Designing an antibody Fv against guanylate kinase

The target is guanylate kinase from Bradymonadales: MAVKSVKDTMKKGVLFIVCGPSGVGKTTLAQHLLESCDRLTPSVSYTTRAPRKGEVDGVDYHFVDEDAFVEMRDRDQFAEWARVHGNFYGTPVAGILQAWKDDRDVLFDIDYQGASQLQERFPEDARSVLVIPPSIQVLEKRLRGRATDADAVIAQRLDAARHELAQFELYDYIIENDDFDVALQRLTAIYQACTQQMPLFRNRMMELLGE

The starting design, numbered sequentially along each chain: VH: EVQLQQSGPELVQPGASVKISCKTSGYTFTRGGMHWVKQSHGKSLEWIGGISTYNEKTSYKQSFKDKATLTVDKSSSTAYMELNSLTSEDSAVYYCATRGFKYWGQGTLVTVSA VL: DILLTQSPAILSVSPGERVSFSCRASQSIELYLHWFQQRINGSPRLLIEYADQLESGIPSRFSGSGSGTDFTLTINSVESEDIADYYCQQFKTELATFGSGTKLEIK

Folding the sequences together gives this model.
């Protein structure tokens, strides 16, 4: 085909956002979702923190210094960004658009600040899920089970978790993670439903109607 | 609503300086760099330079490095461009723009006349 | 420095016609290209970001395509309100660059 049709230039994809406090199991849920959903690809954020052992530049994160991050910010190249624990994190708009050109949906494992920004920028394409614990007591047990932190640090994390959970009205969906298999089934069902949302089909419908 | 309000027209003599302001509202000033653009009568848009509203670092097109000085005042959410040593070639409309050039000021006409 | 070459310099068409504006970059700018409309006595208005993403509030008759070095803005059916100058602009680098512009005239 020598000339691309107008329909080949249109974006078609879900921006699927999974949020939740540390210790709720959202990262494991997200990993299993990525393994089971061929269209879904992880977002690769830019960060100013140093790489940890085993992390690969361009795969886990794009590792940059603060000056480079701010330059991208000032050119409006991030769809969302936040400062988290003294480091910047940001999602490049170009990464989202490239995933859409590759006929992929994008998974975001980010906090509520990033979720709000993505939903504002892509209101018809972004859908968000908050993963919650069965109770705060269960979350506390999960955080203490890591056995690496002092009581004051655990209290601080619980306060941060309460603050994040208080933002619940920002989200499209809520999933309780008590039984992992049930939570994953529900998360998978929500993602699959999002792939069928009407706004993603506007161009398909115009084509069907002969427009 | 995001607004960029520029200072009014300037009529100046050759060799003088002018300082144009760009006051912003309706968004968080530090979330996007400020850019300045020149448009001479009947000509295309020419990028002058940009300034980070976060760390105030500047970048300039080479031809404007000795002509323009960009500054910001975070407390008033206002950006400034000073043009020095004005000549007739500096007569133009000057725009500020932010948020990836999504939002533009109304332009400031600078006329340099003998 | 990245040069943007716009062609043609002037487009003169009748209402209802389909028109295309060309922008060519001297080196790859991937998808980091904006399209702007500027009506007489007005400020530039962002139409298309990232080569093909239509801005909110812009009529659906406008569309963009391309990546790398060759980019196109299309108006599917020109209306009289579309009389304006049209500019492309790269934002891949800190040294942003505008094209020379294309003037759209309606017969």
């Amino acid at each position: 085909m020598a000339v691309k049709s107008v329909k080949d230039t249109m974006k078609k994809g879900v921006l699927f956002i999974v949020c939740g406090p540390s210790g709720v199991g959202k990262t494991t849920l997200a990993q299993h979702l990525l393994e089971s959903c061929d269209r879904l690809t992880p977002s690769v954020s830019y960060t100013t923190r140093a790489p940890r052992k085993g992390e690969v530049d361009g795969v886990d994160y794009h590792f940059v210094d603060e000056d480079a991050f701010v330059e991208m910010r000032d050119r409006d190249q991030f769809a969302e960004w936040a400062r988290v624990h003294g480091n910047f994190y940001g999602t490049p708009v170009a990464g989202i658009l490239q995933a859409w050109k590759d006929d992929r949906d994008v998974l975001f494992d980010i906090d509520y600040q990033g979720a709000s920004q993505l939903q504002e920028r892509f209101p018809e394409d972004a859908r968000s899920v908050l993963v919650i614990p069965p109770s705060i007591q269960v979350l506390e047990k999960r955080l203490r089970g890591r056995a690496t932190d002092a009581d004051a640090v655990i209290a601080q994390r619980l306060d941060a978790a309460r603050h994040e959970l208080a933002q619940f009205e920002l989200y499209d969906y809520i999933i309780e993670n008590d039984d992992f298999d049930v939570a994953l089934q529900r998360l998978t069902a929500i993602y699959q439903a999002c792939t069928q949302q009407m706004p993603l089909f506007r161009n398909r419908m115009m084509e069907l109607l002969g427009e | 609503e995001v607004q960029l309000q520029q200072s009014g027209p300037e009529l100046v003599q050759p060799g003088a300086s002018v300082k144009i302001s760009c006051k912003t509202s309706g968004y968080t000033f530090t979330r996007g760099g400020m850019h300045w653009v020149k448009q001479s009568h009947g000509k295309s848009l020419e990028w002058i330079g940009g300034i980070s509203t976060y760390n105030e670092k500047t970048s300039y097109k080479q031809s404007f490095k000795d002509k323009a000085t960009l500054t910001v005042d975070k407390s008033s959410s206002t950006a400034y461009m000073e043009l020095n040593s004005l000549t007739s070639e500096d007569s133009a409309v000057y725009y500020c723009a932010t948020r990836g050039f999504k939002y533009w000021g109304q332009g400031t006409l600078v006329t340099v006349s003998a | 420095d990245i040069l943007l070459t716009q062609s043609p310099a002037i487009l003169s068409v009748s209402p209802g016609e389909r028109v295309s504006f060309s922008c060519r970059a001297s080196q790859s700018i991937e998808l980091y290209l904006h399209w702007f409309q500027q009506r007489i006595n007005g400020s530039p208005r962002l139409l298309i970001e990232y080569a093909d993403q239509l801005e909110s509030g812009i009529p659906s008759r406008f569309s963009g395509s391309g990546s790398g070095t060759d980019f196109t803005l299309t108006i599917n059916s020109v209306e009289s309100e579309d009389i304006a100058d049209y500019y492309c602009q790269q934002f891949k680098t800190e040294l942003a660059t505008f094209g020379s512009g294309t003037k759209l005239e309606i017969k």

The structures and binding outcomes that follow are all computed predictions, not measurements.

Step 1. With heavy-chain G33N and T53A, the predicted affinity improves over the starting design. G33 could offer target D74 only backbone hydrogen bonds. N33 brings an amide that hydrogen-bonds to target D76 and the backbone of R73, while A53 gives up a marginal contact with D74. The pose shifts: heavy-chain H35 now bonds to D76 and K57 forms a salt bridge with D74, although T30 and S52 lose their hydrogen bonds. Better pairing with this acidic patch may explain the gain. The variant becomes the incumbent.

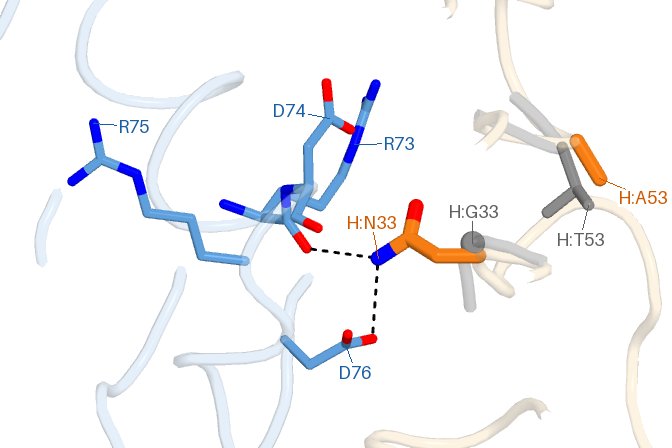
Heavy-chain G33N and T53A near target R73, D74 and D76, with the old binder laid onto the new pose, old side chains in gray, new ones in orange and target residues in blue. Here and below, any dashes link polar atoms that lie close in one sampled model; some don't hold up in repeat predictions, and the text doesn't count them.

Step 2. According to the prediction, light-chain Q53H and K92N make the binder better at holding the target. Q53 lay against target L97, and the flat ring of H53 reaches W100 as well. Position 92 bonds to target R75 through its backbone, so that link survives. Elsewhere, heavy-chain T28 gains hydrogen bonds to target E120, while R99 loses its salt bridge there. Wider coverage of the hydrophobic patch plausibly helps, though neither change is tested alone. Both are carried forward.

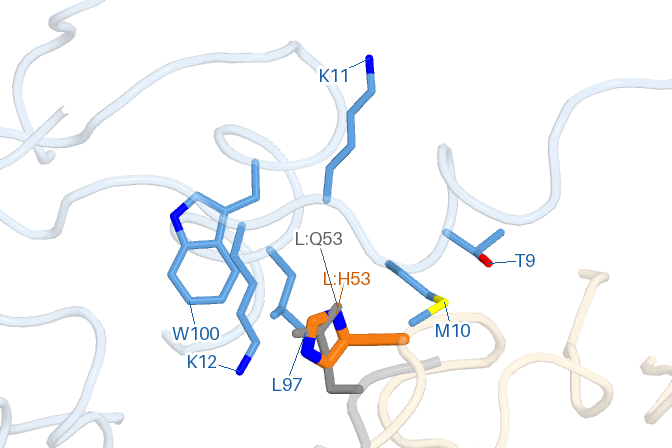
Light-chain Q53H with target M10, L97 and W100.

Step 3. Here is how heavy-chain N55D with light-chain L54F fares: it is predicted to bind better. N55 only grazed target R73, whereas the similarly sized but negatively charged D55 forms a salt bridge with it. F54 rests against target M10, as the leucine did, and heavy-chain K57 picks up contact with V70. The new charge pair is the most visible explanation, but the aromatic ring may contribute. This variant is the new incumbent.

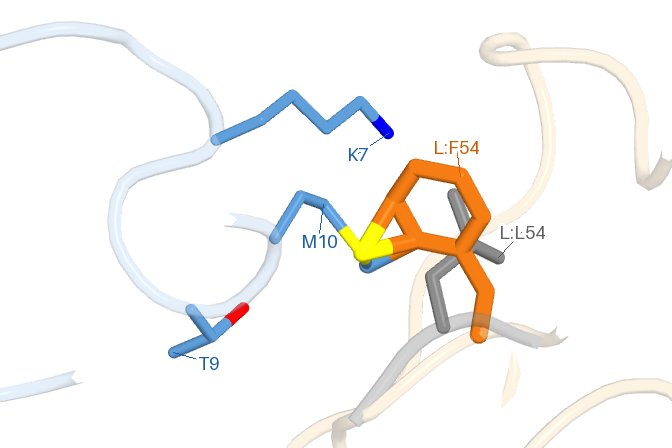
Light-chain L54F with target K7, T9 and M10.

Step 4. The predicted outcome for heavy-chain G100L and light-chain Y50A, compared with the incumbent, is a large loss. Y50 spread across V93, A94 and L97 on a target helix, and alanine reaches only L97. L100 puts a nonpolar side chain against the charged target residues D76 and R121, and the pose shifts. Both the uncovered helix and the added bulk could be costly. The incumbent stays.

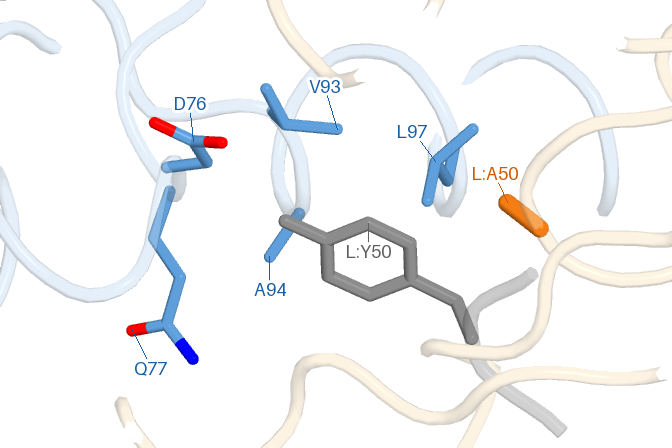
Light-chain Y50A with target V93, A94 and L97.

Step 5. For the variant with heavy-chain Y27K and light-chain Y32L, the computed affinity declines. Y32 lay against target Q77, which the shorter leucine hardly reaches. K27 makes closer contact with target E120 than the tyrosine did, but forms no salt bridge, and neighboring T28 loses its hydrogen bonds to E120. Placing opposite charges near each other does not guarantee that they pair. Neither change is kept.

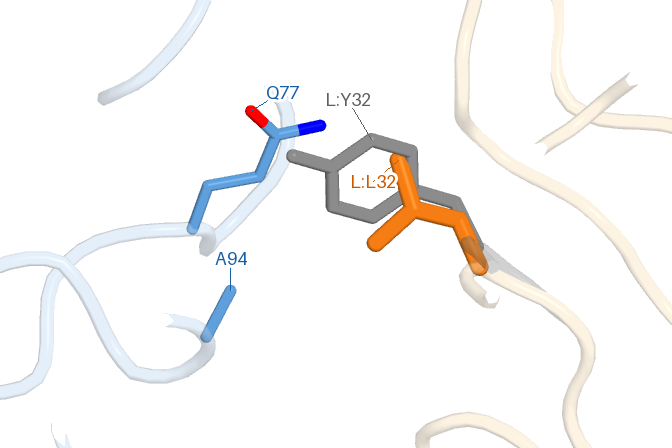
Light-chain Y32L with target Q77 and A94.

Step 6. The prediction has heavy-chain D55Y and light-chain H53F making the binder worse at holding the target. Y55 hydrogen-bonds to target E66 and touches V70, R73 and F88, but the salt bridge with R73 is gone. F53 keeps L97 and W100 and extends to M10 and K12. Both rings touch more of the target, so the result suggests that extra contact need not make up for a lost charge pair. The incumbent stands.

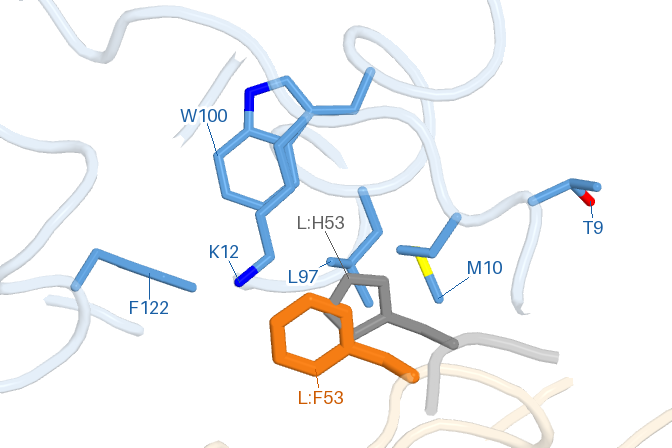
Light-chain H53F with target M10, K12, L97 and W100.

Step 7. Next come heavy-chain H35Y and R99D, and this variant is expected to bind worse. Y35 retains the hydrogen bond to target D76 and adds one to the backbone of D74. In the incumbent, R99 is again paired with target E120 but sits near the like-charged R121, and D99 trades this for a salt bridge with R121. Although that looks favorable locally, heavy-chain T28 releases E120 and R31 leaves W81, which may outweigh it. The changes are dropped.

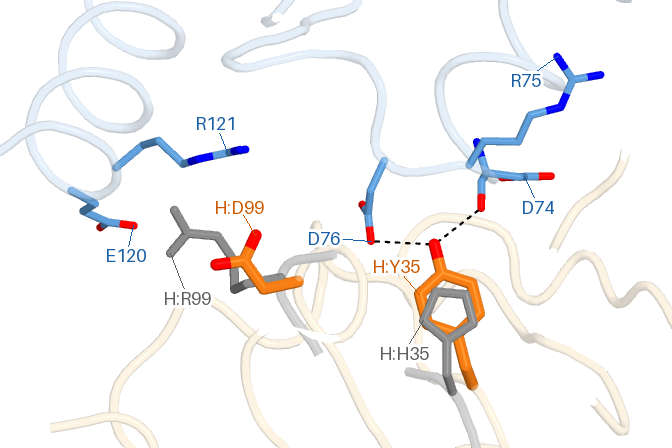
Heavy-chain H35Y and R99D with target D74, D76, E120 and R121.

Step 8. Against the incumbent, the computed outcome for heavy-chain D55S and light-chain D52E is a loss. The small, neutral S55 only brushes target R73, while E52 preserves the salt bridge that D52 made with target K101. Heavy-chain T28 and K57 also lose their contacts with E120 and V70, respectively. As in step 6, the missing charge at position 55 is a likely cause. The incumbent is unchanged.

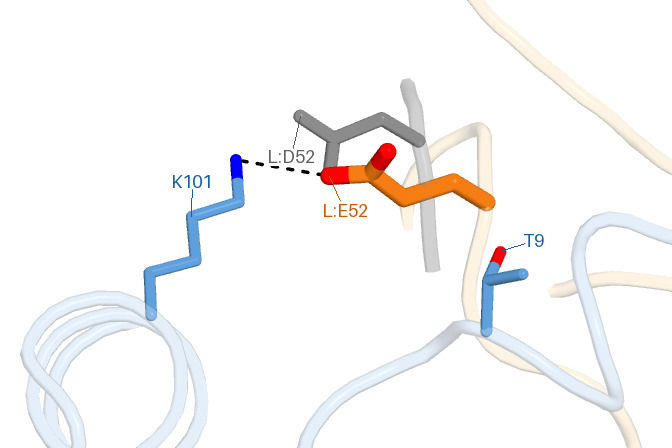
Light-chain D52E with target T9 and K101.

Step 9. With light-chain Y50L and D52N, the modelled affinity falls. L50 still covers target V93 and L97 but misses A94. The neutral N52 gives up the salt bridge to target K101, and light-chain F54 slips off M10. Hydrophobic coverage and charge pairing shrink together, so their separate costs are unknown. Neither change is carried forward.

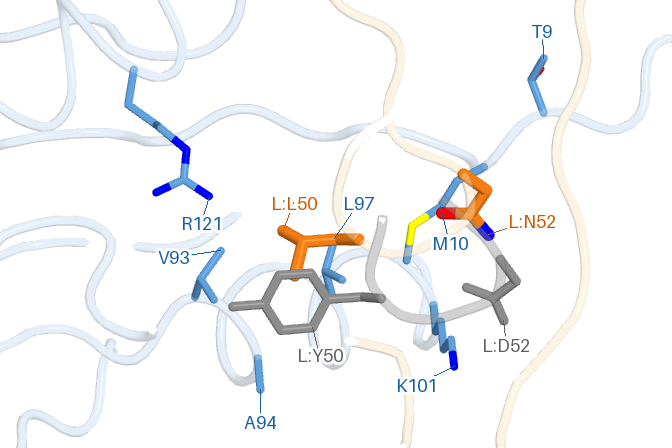
Light-chain Y50L and D52N with target M10, V93, A94, L97 and K101.

Step 10. According to the prediction, heavy-chain D55Y and light-chain F54Y weaken the binder's hold on the target. Y54 on the light chain touches target M10 just as phenylalanine did. Y55 lies against target R73, W81 and F88, again at the expense of the salt bridge. The partner change differs from that in step 6 and alters little in the contacts, which strengthens the inference that D55 matters. The incumbent remains.

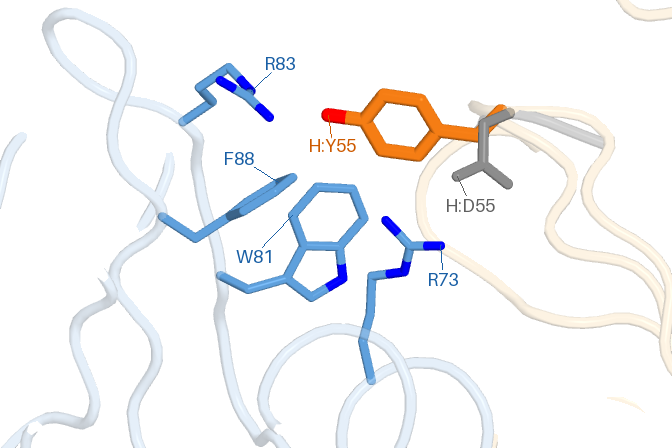
Heavy-chain D55Y with target R73, W81 and F88.

Step 11. As for light-chain Y50M with N92D, it is predicted to bind worse. M50 reaches target A94 and L97 but not V93. D92 keeps the backbone hydrogen bond to target R75 without gaining a salt bridge, and heavy-chain N33 sits less snugly on D76. Alanine, leucine and methionine at position 50 each leave part of the helix patch uncovered, which suggests that tyrosine's broad ring suits it. The changes are set aside.

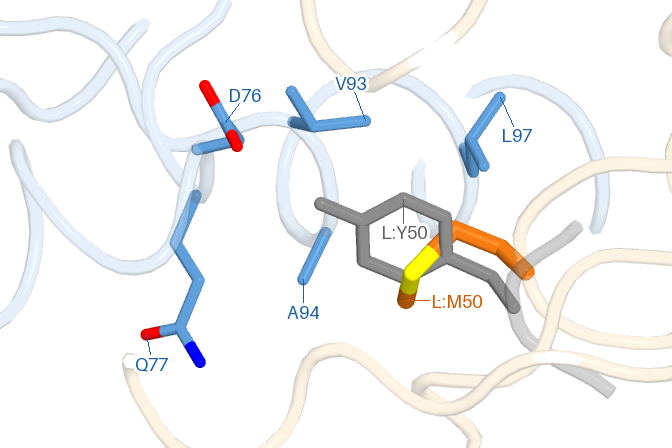
Light-chain Y50M with target V93, A94 and L97.

Step 12. The predicted outcome for heavy-chain N33R and light-chain E94K, relative to the incumbent, is a wash. R33 exchanges the asparagine's bonds to target R73 and D76 for one to the backbone of D74. E94 hardly engaged the target, whereas K94 forms a salt bridge with E71. Elsewhere, heavy-chain K57 loses its salt bridge with D74 and T28 its bonds to E120. Gains and losses may cancel, and the incumbent is retained.

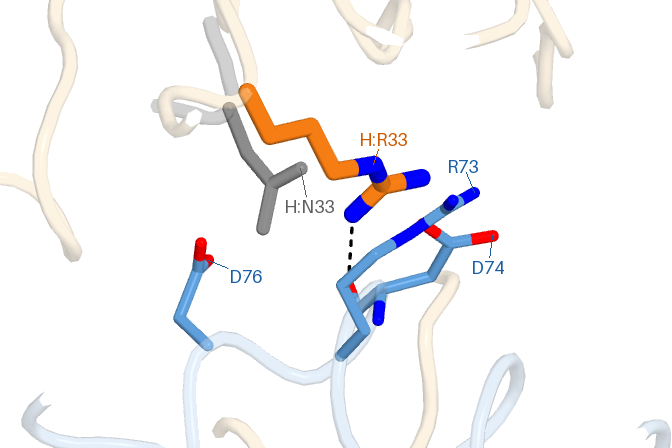
Heavy-chain N33R with target R73, D74 and D76.

Step 13. For heavy-chain N33L with light-chain F91W, the computed affinity declines sharply. L33 touches target D74, but its side chain cannot hydrogen-bond, and heavy-chain H35 also loses its bond to D76. F91 lay against target Q77 and bonded to it through the backbone, while the bulkier W91 contacts R75 and D76 instead. Disruption of the polar network around D76 and Q77 probably explains the drop, and either change could contribute. Both are discarded.

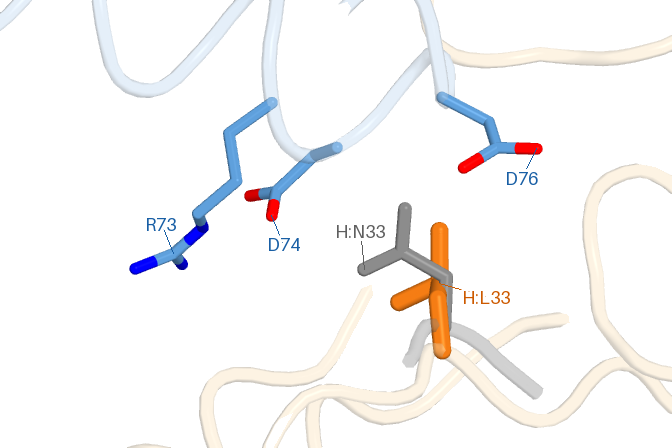
Heavy-chain N33L with target R73, D74 and D76.

Step 14. The prediction leaves the binder no better or worse at holding the target after heavy-chain R31K and light-chain I29V. Like arginine, K31 lies along target W81 and Q117 and hydrogen-bonds to Q113, and it adds a backbone bond to W81. Position 29 has no consistent target contact with either side chain. These conservative changes appear to be tolerated, but the incumbent stays.

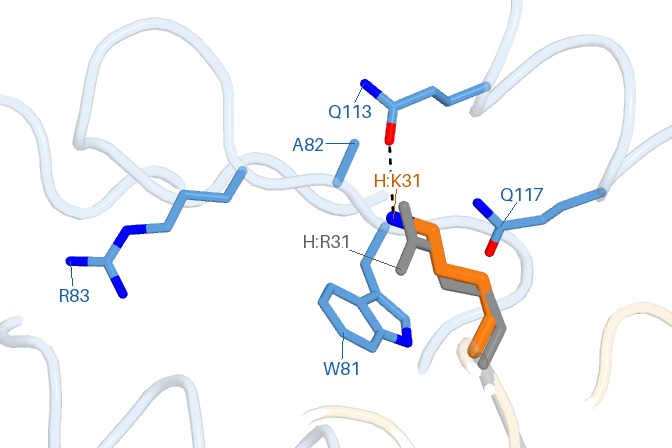
Heavy-chain R31K with target W81, Q113 and Q117.

The best design overall is the incumbent from step 3, carrying heavy-chain G33N, T53A and N55D and light-chain Q53H, L54F and K92N. Its modelled interface is confident, and it is predicted to bind far better than the starting design.

Its sequence is: VH: EVQLQQSGPELVQPGASVKISCKTSGYTFTRGNMHWVKQSHGKSLEWIGGISAYDEKTSYKQSFKDKATLTVDKSSSTAYMELNSLTSEDSAVYYCATRGFKYWGQGTLVTVSA VL: DILLTQSPAILSVSPGERVSFSCRASQSIELYLHWFQQRINGSPRLLIEYADHFESGIPSRFSGSGSGTDFTLTINSVESEDIADYYCQQFNTELATFGSGTKLEIK

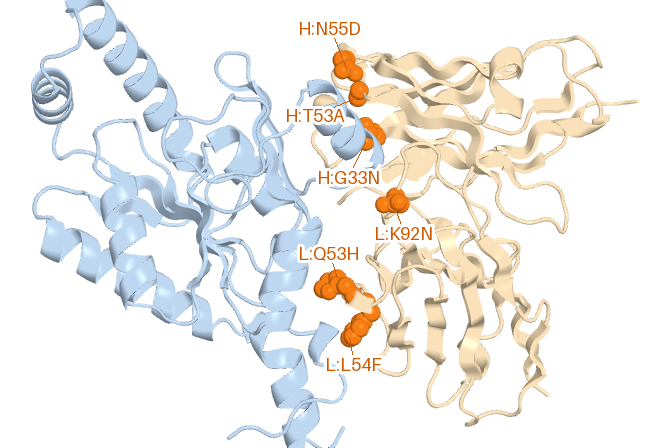
The whole final complex, with the target in pale blue, the binder in pale orange and side chains that differ from the start as orange spheres.

What does this target want from a binder? Since every step combines changes, the preferences at single positions are inferences. Around target R73 to D76, the predictions favor polar and charged partners on the heavy chain: hydrogen-bonding N33 and H35 for D76, acidic D55 for R73 and basic K57 for D74. Heavy-chain T28 and R99 engage E120, and either arginine or lysine suits position 31 beside W81.

On the light chain, the predictions favor rings: Y50 across target V93, A94 and L97, H53 against L97 and W100, F54 on M10, and Y32 and F91 against Q77. Acidic E49 and D52 complement target R121 and K101. They argue against shrinking light-chain Y50 or Y32, removing the charge at heavy-chain 55 or light-chain 52, and crowding target D76 with bulky nonpolar side chains. A larger contact area is not enough on its own, especially when it displaces a salt bridge or an established hydrogen-bond network.